Designing an antibody Fv against a KTSC domain-containing protein

The target was a KTSC domain-containing protein from Pseudomonadota, possibly represented here by a single domain. Its site combined loops near the N-terminus, neighbouring strands and a helical surface.

Target sequence: MEMIAVHSSAMTAVGYDPATRRMRIRFEQGHSYDFCGVPSAIHNGLMAAVSKGAYYNQHIRDRYQC

Starting Fv, heavy chain (HC) and light chain (LC): VH: QVQLVQSGAEVKKPGSSVKVSCKASGGSLSSSYVSWVRQAPGQGLEWMGWIIPSSGTANYAQKFQGRVIITADESSNTAYMELNSLKSEDTAVYYCAKYESFRLDEESDVKILIPAIWGQGTMVTVSS VL: DIVLTQTPLSLPVSLGDQASISCRSSQSLVYSGGNSFLHWYLQKPGQSPKLLIYKASDRASGVPDRFSGSGSGTDFTLKISRVEAEDLGVYFCSQNLQTPIYTFGAGTKLELK

Predicted starting complex, target first:
Amino acid sequence: MEMIAVHSSAMTAVGYDPATRRMRIRFEQGHSYDFCGVPSAIHNGLMAAVSKGAYYNQHIRDRYQC
Amino acid sequence: QVQLVQSGAEVKKPGSSVKVSCKASGGSLSSSYVSWVRQAPGQGLEWMGWIIPSSGTANYAQKFQGRVIITADESSNTAYMELNSLKSEDTAVYYCAKYESFRLDEESDVKILIPAIWGQGTMVTVSS
Amino acid sequence: DIVLTQTPLSLPVSLGDQASISCRSSQSLVYSGGNSFLHWYLQKPGQSPKLLIYKASDRASGVPDRFSGSGSGTDFTLKISRVEAEDLGVYFCSQNLQTPIYTFGAGTKLELK
């Protein structure tokens, strides 16, 4: 999975595989978490978000557990 | 080997709109991000916004909020930029650019996104 | 907002000269892990911009080794060891630390004396 660097107070990198709908987020603290069944619209919204931390809490947290 | 071909030059009157197209060949825009950048005659490069073509999600520079609309059509592999309420200061060459991912270092699986493939540019002239 | 300031704005040279172009950022461009998200483009007359250097010092594919980039954080330099006619044009620095926002320097025109 290709991890793309992002500048955010919450996270440092995001990876997404549209074929498998798997997403990985590397958080600022150094932990990485995998998410499953993630629609491309959710990933694209995260990448476009002004606050990636706020987007994560509103749209991703607790919703796409593997 | 991806190439971006833009629509032809346009001459417009103040107050009108222009829509510039950017068609990709040799690869899909849906696998990438696209930016629009303009350059007034004799001046520097100005980033206008970007789009994620697979979702249609667009983001705009604050200067252009409310006047620019960036869209994409996956079936034609084409991105579009529309600029409304044209003024003489909008006279510029408008470029589309496709992002490429580059390795952070040899050991890292982290990449950075950089506009690396550019269209040939579209001159838009706004005059009375 | 990250502002990039290039100096000089115009750089007259003779072919074979060494050229040096500076880019200063209003904020540090260091990404976690120590890389600086500063890039260089060349725009030759009548052409679109072409990526030369990314991450301050890495040459893009096909770029001759007479081009070298250096610097970290806020101060960056592009050097051309021996200017050739094909190197003439406008050089822009650019940063993408705060994607989706991209910032470009004003450009440095490399031109014959």

Numbering runs sequentially along each chain rather than by an antibody scheme. Binder residues carry HC or LC, and unprefixed residues belong to the target. The site included Glu2 to His7 in loops, Thr12, Ala13, Tyr16 and Arg26 in strands, and the helical Ser40, His43, Asn44, Met47 and Ala48. Every structure and binding outcome described here was computed, not measured. Each variant was compared with its parent, the best design up to that point.

1. HC p.Ser54Tyr and LC p.Tyr31Val together raised predicted affinity. In CDR-H2, HC Ser54 had only grazed Asn44, whereas tyrosine packed against Tyr16, Pro18 and Ser40 and hydrogen-bonded to His43. In CDR-L1, valine gave up packing on Ala5 and Val6 and a bond to the Thr12 backbone. HC Asn59 replaced HC Ser55 as the hydrogen-bond partner of Asn44. The new aromatic contacts probably outweighed the LC losses, and both substitutions were carried forward.

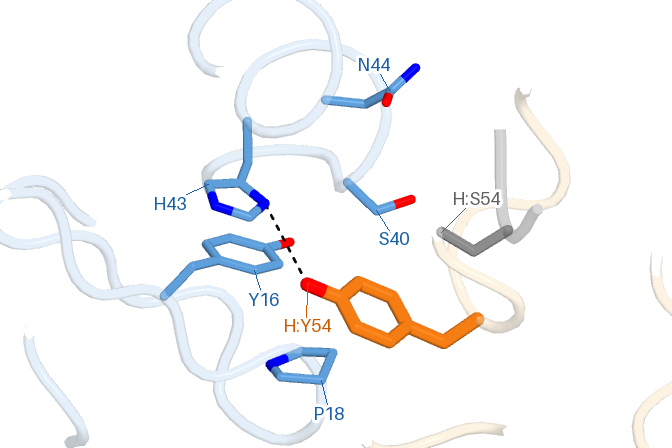
HC p.Ser54Tyr near Tyr16, Pro18, Ser40, His43 and Asn44, with the old side chain gray, the new one orange and target residues blue. Only one of the repeated predictions is pictured each time, with dashes for its possible hydrogen bonds; some don't hold up in repeat predictions, and the text doesn't count them.

2. With HC p.Leu113Met and LC p.Val30Leu, predicted affinity fell. Methionine in CDR-H3 packed on Ile4 as leucine had, and LC position 30 still only brushed His7. These unchanged contacts did not explain the decline.

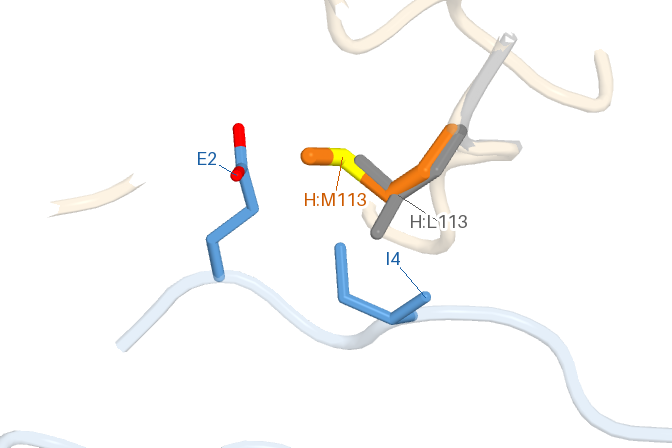
HC p.Leu113Met beside Glu2 and Ile4.

3. Combining HC p.Tyr33His with LC p.Leu97Asn lowered predicted affinity sharply. HC Tyr33 in CDR-H1 had lightly touched His43 and Met47, but the smaller histidine made no stable contact. Asparagine in CDR-L3 kept the packing on His7 and added a hydrogen bond. Such a bond may barely repay the cost of stripping water from an amide, although either substitution could have caused the fall.

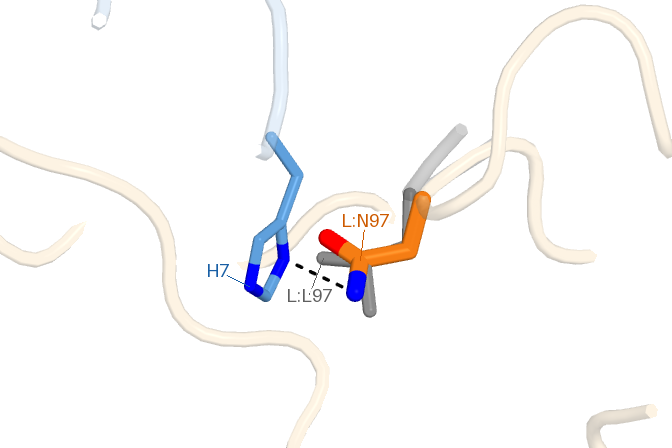
LC p.Leu97Asn beside His7.

4. Predicted affinity dropped with HC p.Tyr54Phe and HC p.Leu104Tyr. Phenylalanine, lacking the hydroxyl, lost both the His43 bond and the packing on Tyr16, Pro18 and Ser40, which suggested that the hydroxyl helped seat the ring. HC Tyr104 in CDR-H3 made firmer contact with Ala5, but the bond from HC Asn59 to Asn44 and the salt bridge from HC Lys111 to Glu2 disappeared.

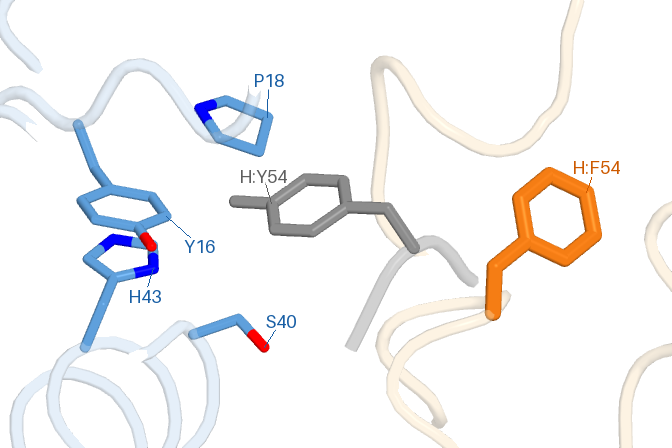
HC p.Tyr54Phe with Tyr16, Pro18, Ser40 and His43.

5. The variant carrying HC p.Asn59Tyr and LC p.Leu97Asn showed a fall in predicted affinity. Tyrosine in CDR-H2 still packed on Ala48 but lost the hydrogen bond to Asn44, a pairing well suited to two amides. LC Asn97 again bonded to His7, and again that bond failed to deliver a net gain.

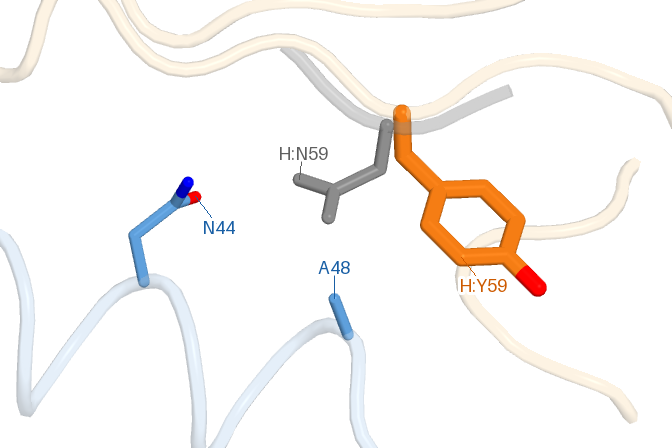
HC p.Asn59Tyr near Asn44 and Ala48.

6. HC p.Ser55Thr with LC p.Val30Ile reduced predicted affinity. Threonine turned light CDR-H2 contacts into packing on Ser40 and a bond to Asn44, while LC position 30 remained marginal to His7. However, HC Tyr54 lost its packing on Tyr16 and Ser40, and HC Asn59 its bond to Asn44. The added methyl group may have disturbed these neighbours.

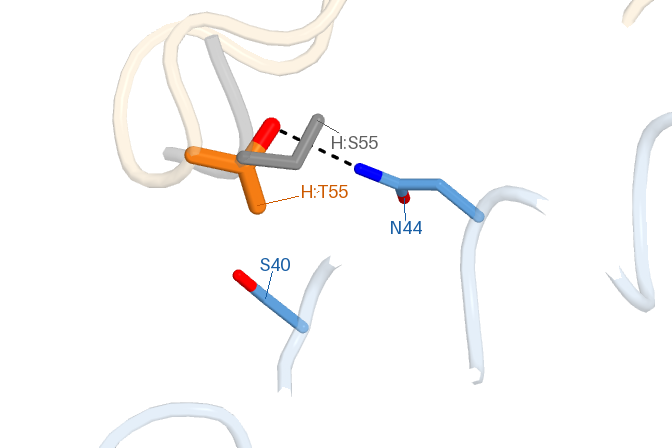
HC p.Ser55Thr next to Ser40 and Asn44.

7. After HC p.Asp109Asn and HC p.Val110Glu, both in CDR-H3, predicted affinity fell steeply. The salt bridge with Arg26 passed from HC position 109 to the new glutamate, which kept valine's packing on Ala13 but not on Met3 or Ala5. HC Asn59 also lost its Asn44 bond. Moving the charge onto a nonpolar patch probably cost more than the replacement bridge returned.

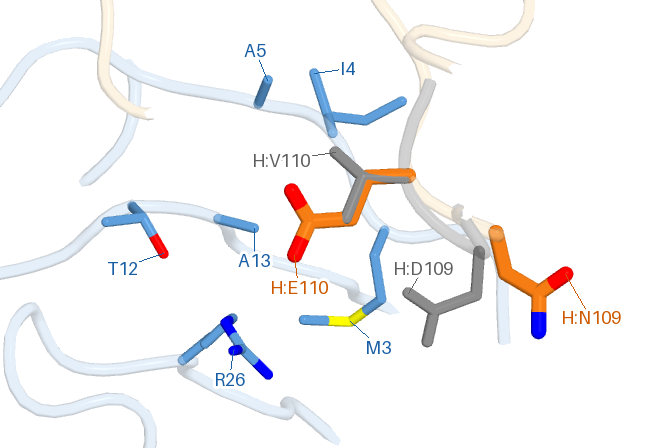
HC p.Val110Glu and HC p.Asp109Asn among Met3, Ile4, Ala5, Thr12, Ala13 and Arg26.

8. Two CDR-L1 substitutions, LC p.Ser32Asp and LC p.Phe37Ser, produced a large fall in predicted affinity. Aspartate only skimmed Thr12, where serine had packed, and LC position 37 lost its contact with Ala5. HC Ser55 regained a bond to Asn44. Making this loop more polar plausibly weakened both its packing and its shape.

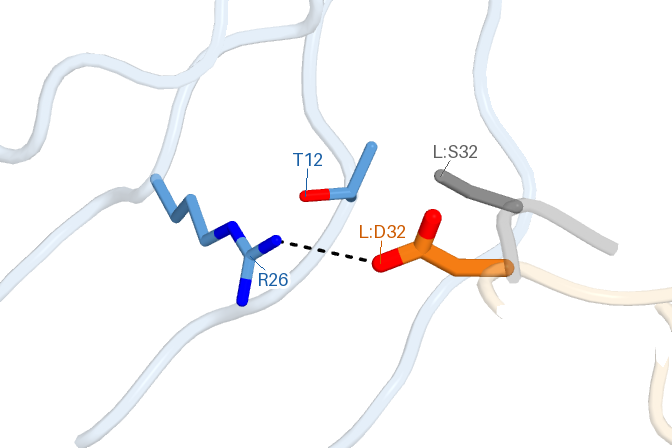
LC p.Ser32Asp with Thr12 and Arg26.

9. Predicted affinity rose with HC p.Trp50Phe and HC p.Lys111Tyr. Phenylalanine in CDR-H2 kept the contact with Ala48 but lost Met47. Tyrosine in CDR-H3 gave up the salt bridge with Glu2, yet still packed on that residue and retained the backbone-to-backbone bonds with Met3 and Ala5. The contacts did not explain the gain, though tyrosine's preference for extended conformations may have supported this strand-like pairing. This variant became the parent.

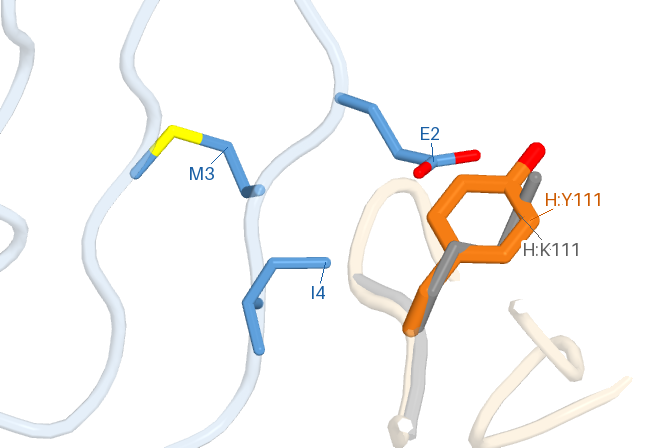
HC p.Lys111Tyr alongside Glu2, Met3 and Ile4.

10. HC p.Asp109Leu and HC p.Tyr111Arg brought predicted affinity far down. Leucine could not replace the salt bridge with Arg26 and scarcely reached Met3. Arginine restored a bridge to Glu2 and kept the backbone bonds, so a positive charge at HC position 111 was not enough to rescue the pair.

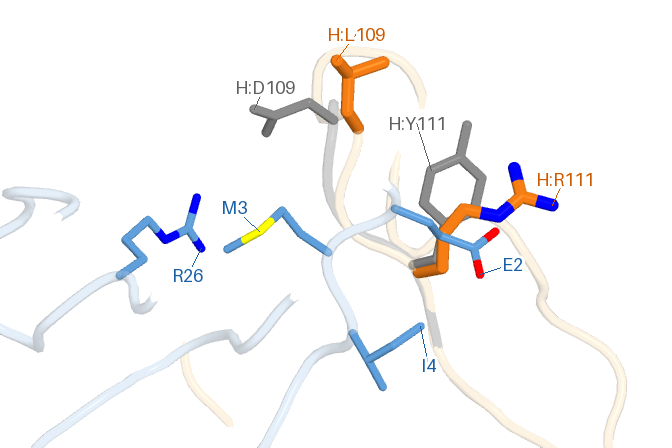
HC p.Tyr111Arg and HC p.Asp109Leu with Glu2, Met3, Ile4 and Arg26.

11. For HC p.Tyr33Leu, HC p.Tyr54Met and LC p.Leu97Val together, predicted affinity dropped heavily. HC Tyr33 had packed on Met47 in this parent, and leucine lost that contact. Methionine surrendered all the interactions of HC Tyr54 for glancing contacts with Ser40 and Asn44, while valine still packed on His7. Removing two aromatic rings from the helical surface was the likeliest cause.

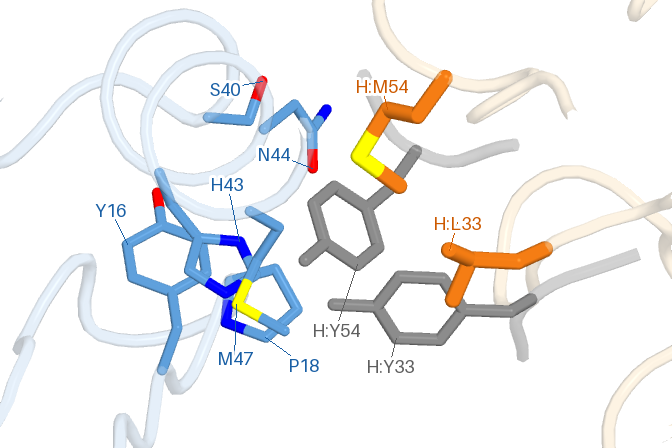
HC p.Tyr54Met and HC p.Tyr33Leu with Tyr16, Pro18, Ser40, His43, Asn44 and Met47.

12. A steep fall in predicted affinity followed HC p.Tyr33Met, HC p.Leu113Phe and LC p.Val30Thr. Methionine left Met47 and barely reached Ile4, although HC Ile52 picked up packing on Met47. Phenylalanine added Glu2 to the Ile4 contact, and threonine lost the faint touch on His7. The recurring removal of HC Tyr33 made it a suspect, but its effect was not isolated.

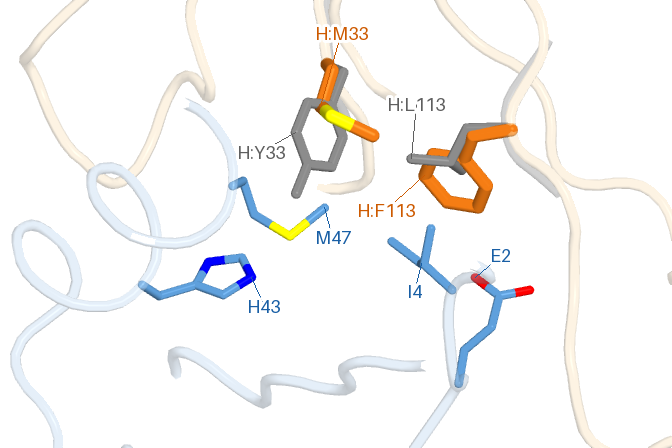
HC p.Leu113Phe and HC p.Tyr33Met with Glu2, Ile4, His43 and Met47.

13. HC p.Ser55Gly with HC p.Leu113Tyr left predicted affinity about level. Glycine loosened the packing on Ser40, while the neighbouring HC Tyr54 gained a backbone hydrogen bond to Asn44. Tyrosine packed on Ile4 much as leucine had. Either both changes were tolerated or their effects cancelled, and the parent was retained.

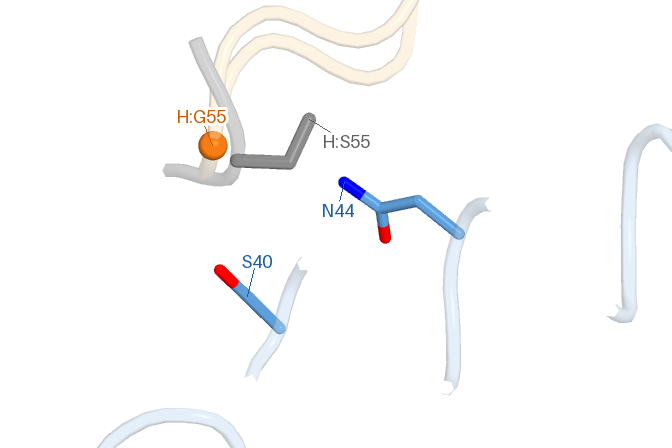
HC p.Ser55Gly near Ser40 and Asn44.

14. Predicted affinity hardly moved with HC p.Asp109Glu and LC p.Phe37Trp. The longer glutamate lost the Arg26 bridge despite its charge, and HC Val110 lost its packing on Ala13. Tryptophan extended the Ala5 contact to Val6, which may have compensated. The bridge therefore appeared dispensable in this setting, but the variant was not adopted.

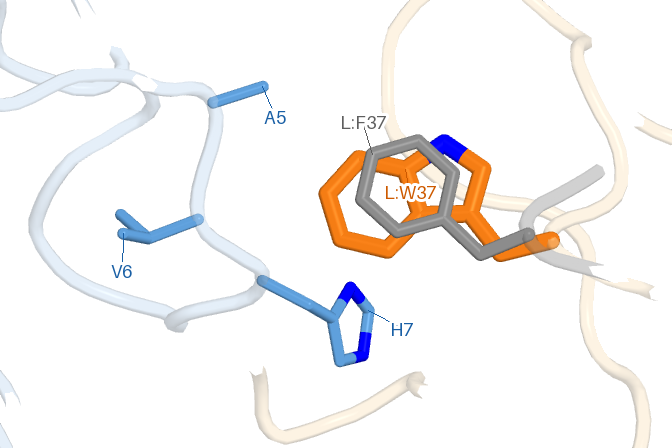
LC p.Phe37Trp beside Ala5, Val6 and His7.

15. Pairing HC p.Ser55Phe with HC p.Ser101Thr caused predicted affinity to fall markedly. Phenylalanine packed on Asn44 as well as Ser40, but threonine in CDR-H3 lost serine's hydrogen bond to Glu2, only grazing it and Ile4. The lost bond, or a bulky ring against polar helix residues, could have been responsible.

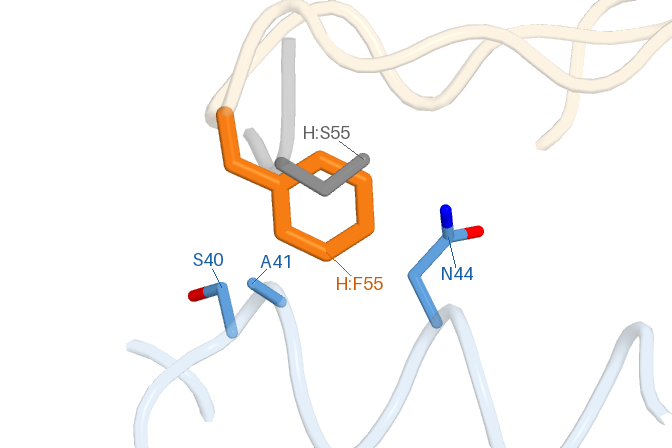
HC p.Ser55Phe with Ser40, Ala41 and Asn44.

16. With HC p.Phe50Trp, LC p.Val31Leu and LC p.Phe37Leu, predicted affinity rose. The restored tryptophan spread across Asn44, Met47 and Ala48, where phenylalanine had covered only Ala48. The longer LC Leu31 packed on His7, which valine had merely brushed. These gains seemingly outweighed the loss of packing between LC position 37 and Ala5 and between HC Asn59 and Ala48. All three substitutions were kept.

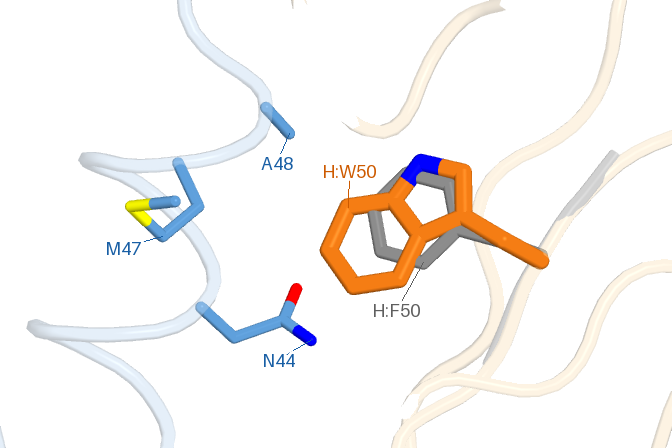
HC p.Phe50Trp with Asn44, Met47 and Ala48.

17. HC p.Tyr54Ser, LC p.Leu31Tyr and LC p.Ala60Leu lowered predicted affinity greatly. Serine lost every contact of HC Tyr54. LC Tyr31 traded His7 for packing on Ala5 and Thr12 and a bond to the Thr12 backbone, while LC position 60 in CDR-L2 stayed clear of the target. Elsewhere, HC Thr57 and HC Asn59 lost bonds to Asn44, and HC Val110 left Met3. HC Ile52 gained packing on Asn44, and new bonds reached the Ala48 and Met3 backbones, but these apparently could not replace the tyrosine anchor.

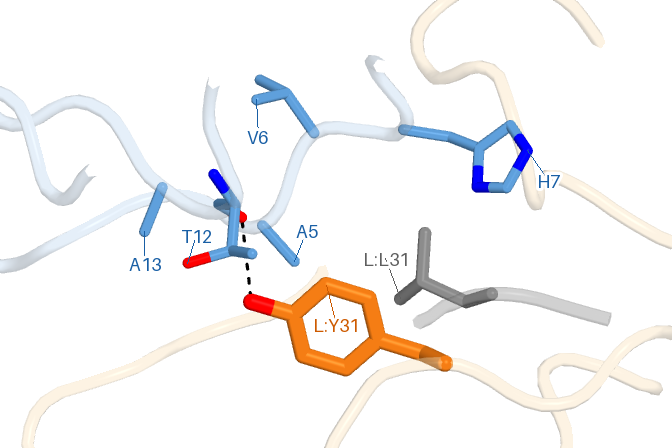
LC p.Leu31Tyr with Ala5, Val6, His7, Thr12 and Ala13.

Variant 16 was the best design overall, with a confidently modelled interface and a predicted affinity far above that of the starting Fv. Its net substitutions were HC p.Ser54Tyr, HC p.Lys111Tyr, LC p.Tyr31Leu and LC p.Phe37Leu.

Final sequence: VH: QVQLVQSGAEVKKPGSSVKVSCKASGGSLSSSYVSWVRQAPGQGLEWMGWIIPYSGTANYAQKFQGRVIITADESSNTAYMELNSLKSEDTAVYYCAKYESFRLDEESDVYILIPAIWGQGTMVTVSS VL: DIVLTQTPLSLPVSLGDQASISCRSSQSLVLSGGNSLLHWYLQKPGQSPKLLIYKASDRASGVPDRFSGSGSGTDFTLKISRVEAEDLGVYFCSQNLQTPIYTFGAGTKLELK

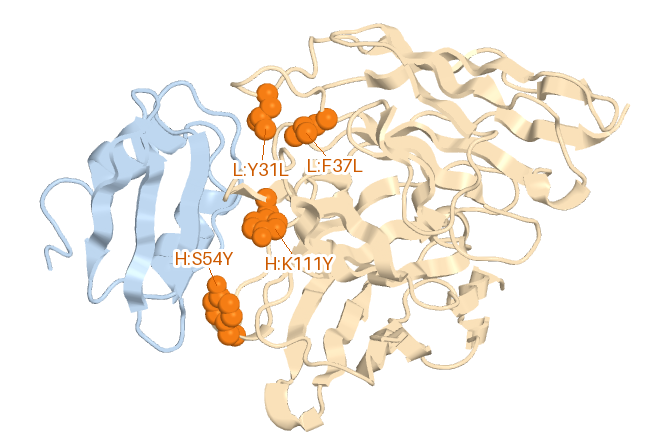
The whole final complex, with the target pale blue, the binder pale orange and side chains differing from the start as orange spheres.

Because substitutions always came in groups, the preferences at single positions remained inferences. On the helical side, the predictions favored HC Tyr54 for packing on Tyr16, Pro18 and Ser40 and bonding to His43, with a broad aromatic such as HC Trp50 over Met47 and Ala48. Compact polar residues at HC positions 55, 57 and 59 supplied hydrogen bonds to Asn44.

Along the N-terminal segment, they favored backbone pairing from HC Tyr111 to Met3 and Ala5, with no need for a salt bridge to Glu2. Nonpolar HC Val110 covered Met3, Ala5 and Ala13, HC Leu113 covered Ile4, and leucines at LC positions 31 and 97 packed on His7. HC Ser101 suited Glu2, and HC Asp109 suited Arg26.

The changes to avoid, on these predictions, were replacing HC Tyr33 or HC Tyr54, enlarging HC Ser55, removing the acid at HC position 109, charging HC position 110, and placing more polar residues at LC positions 32, 37 or 97.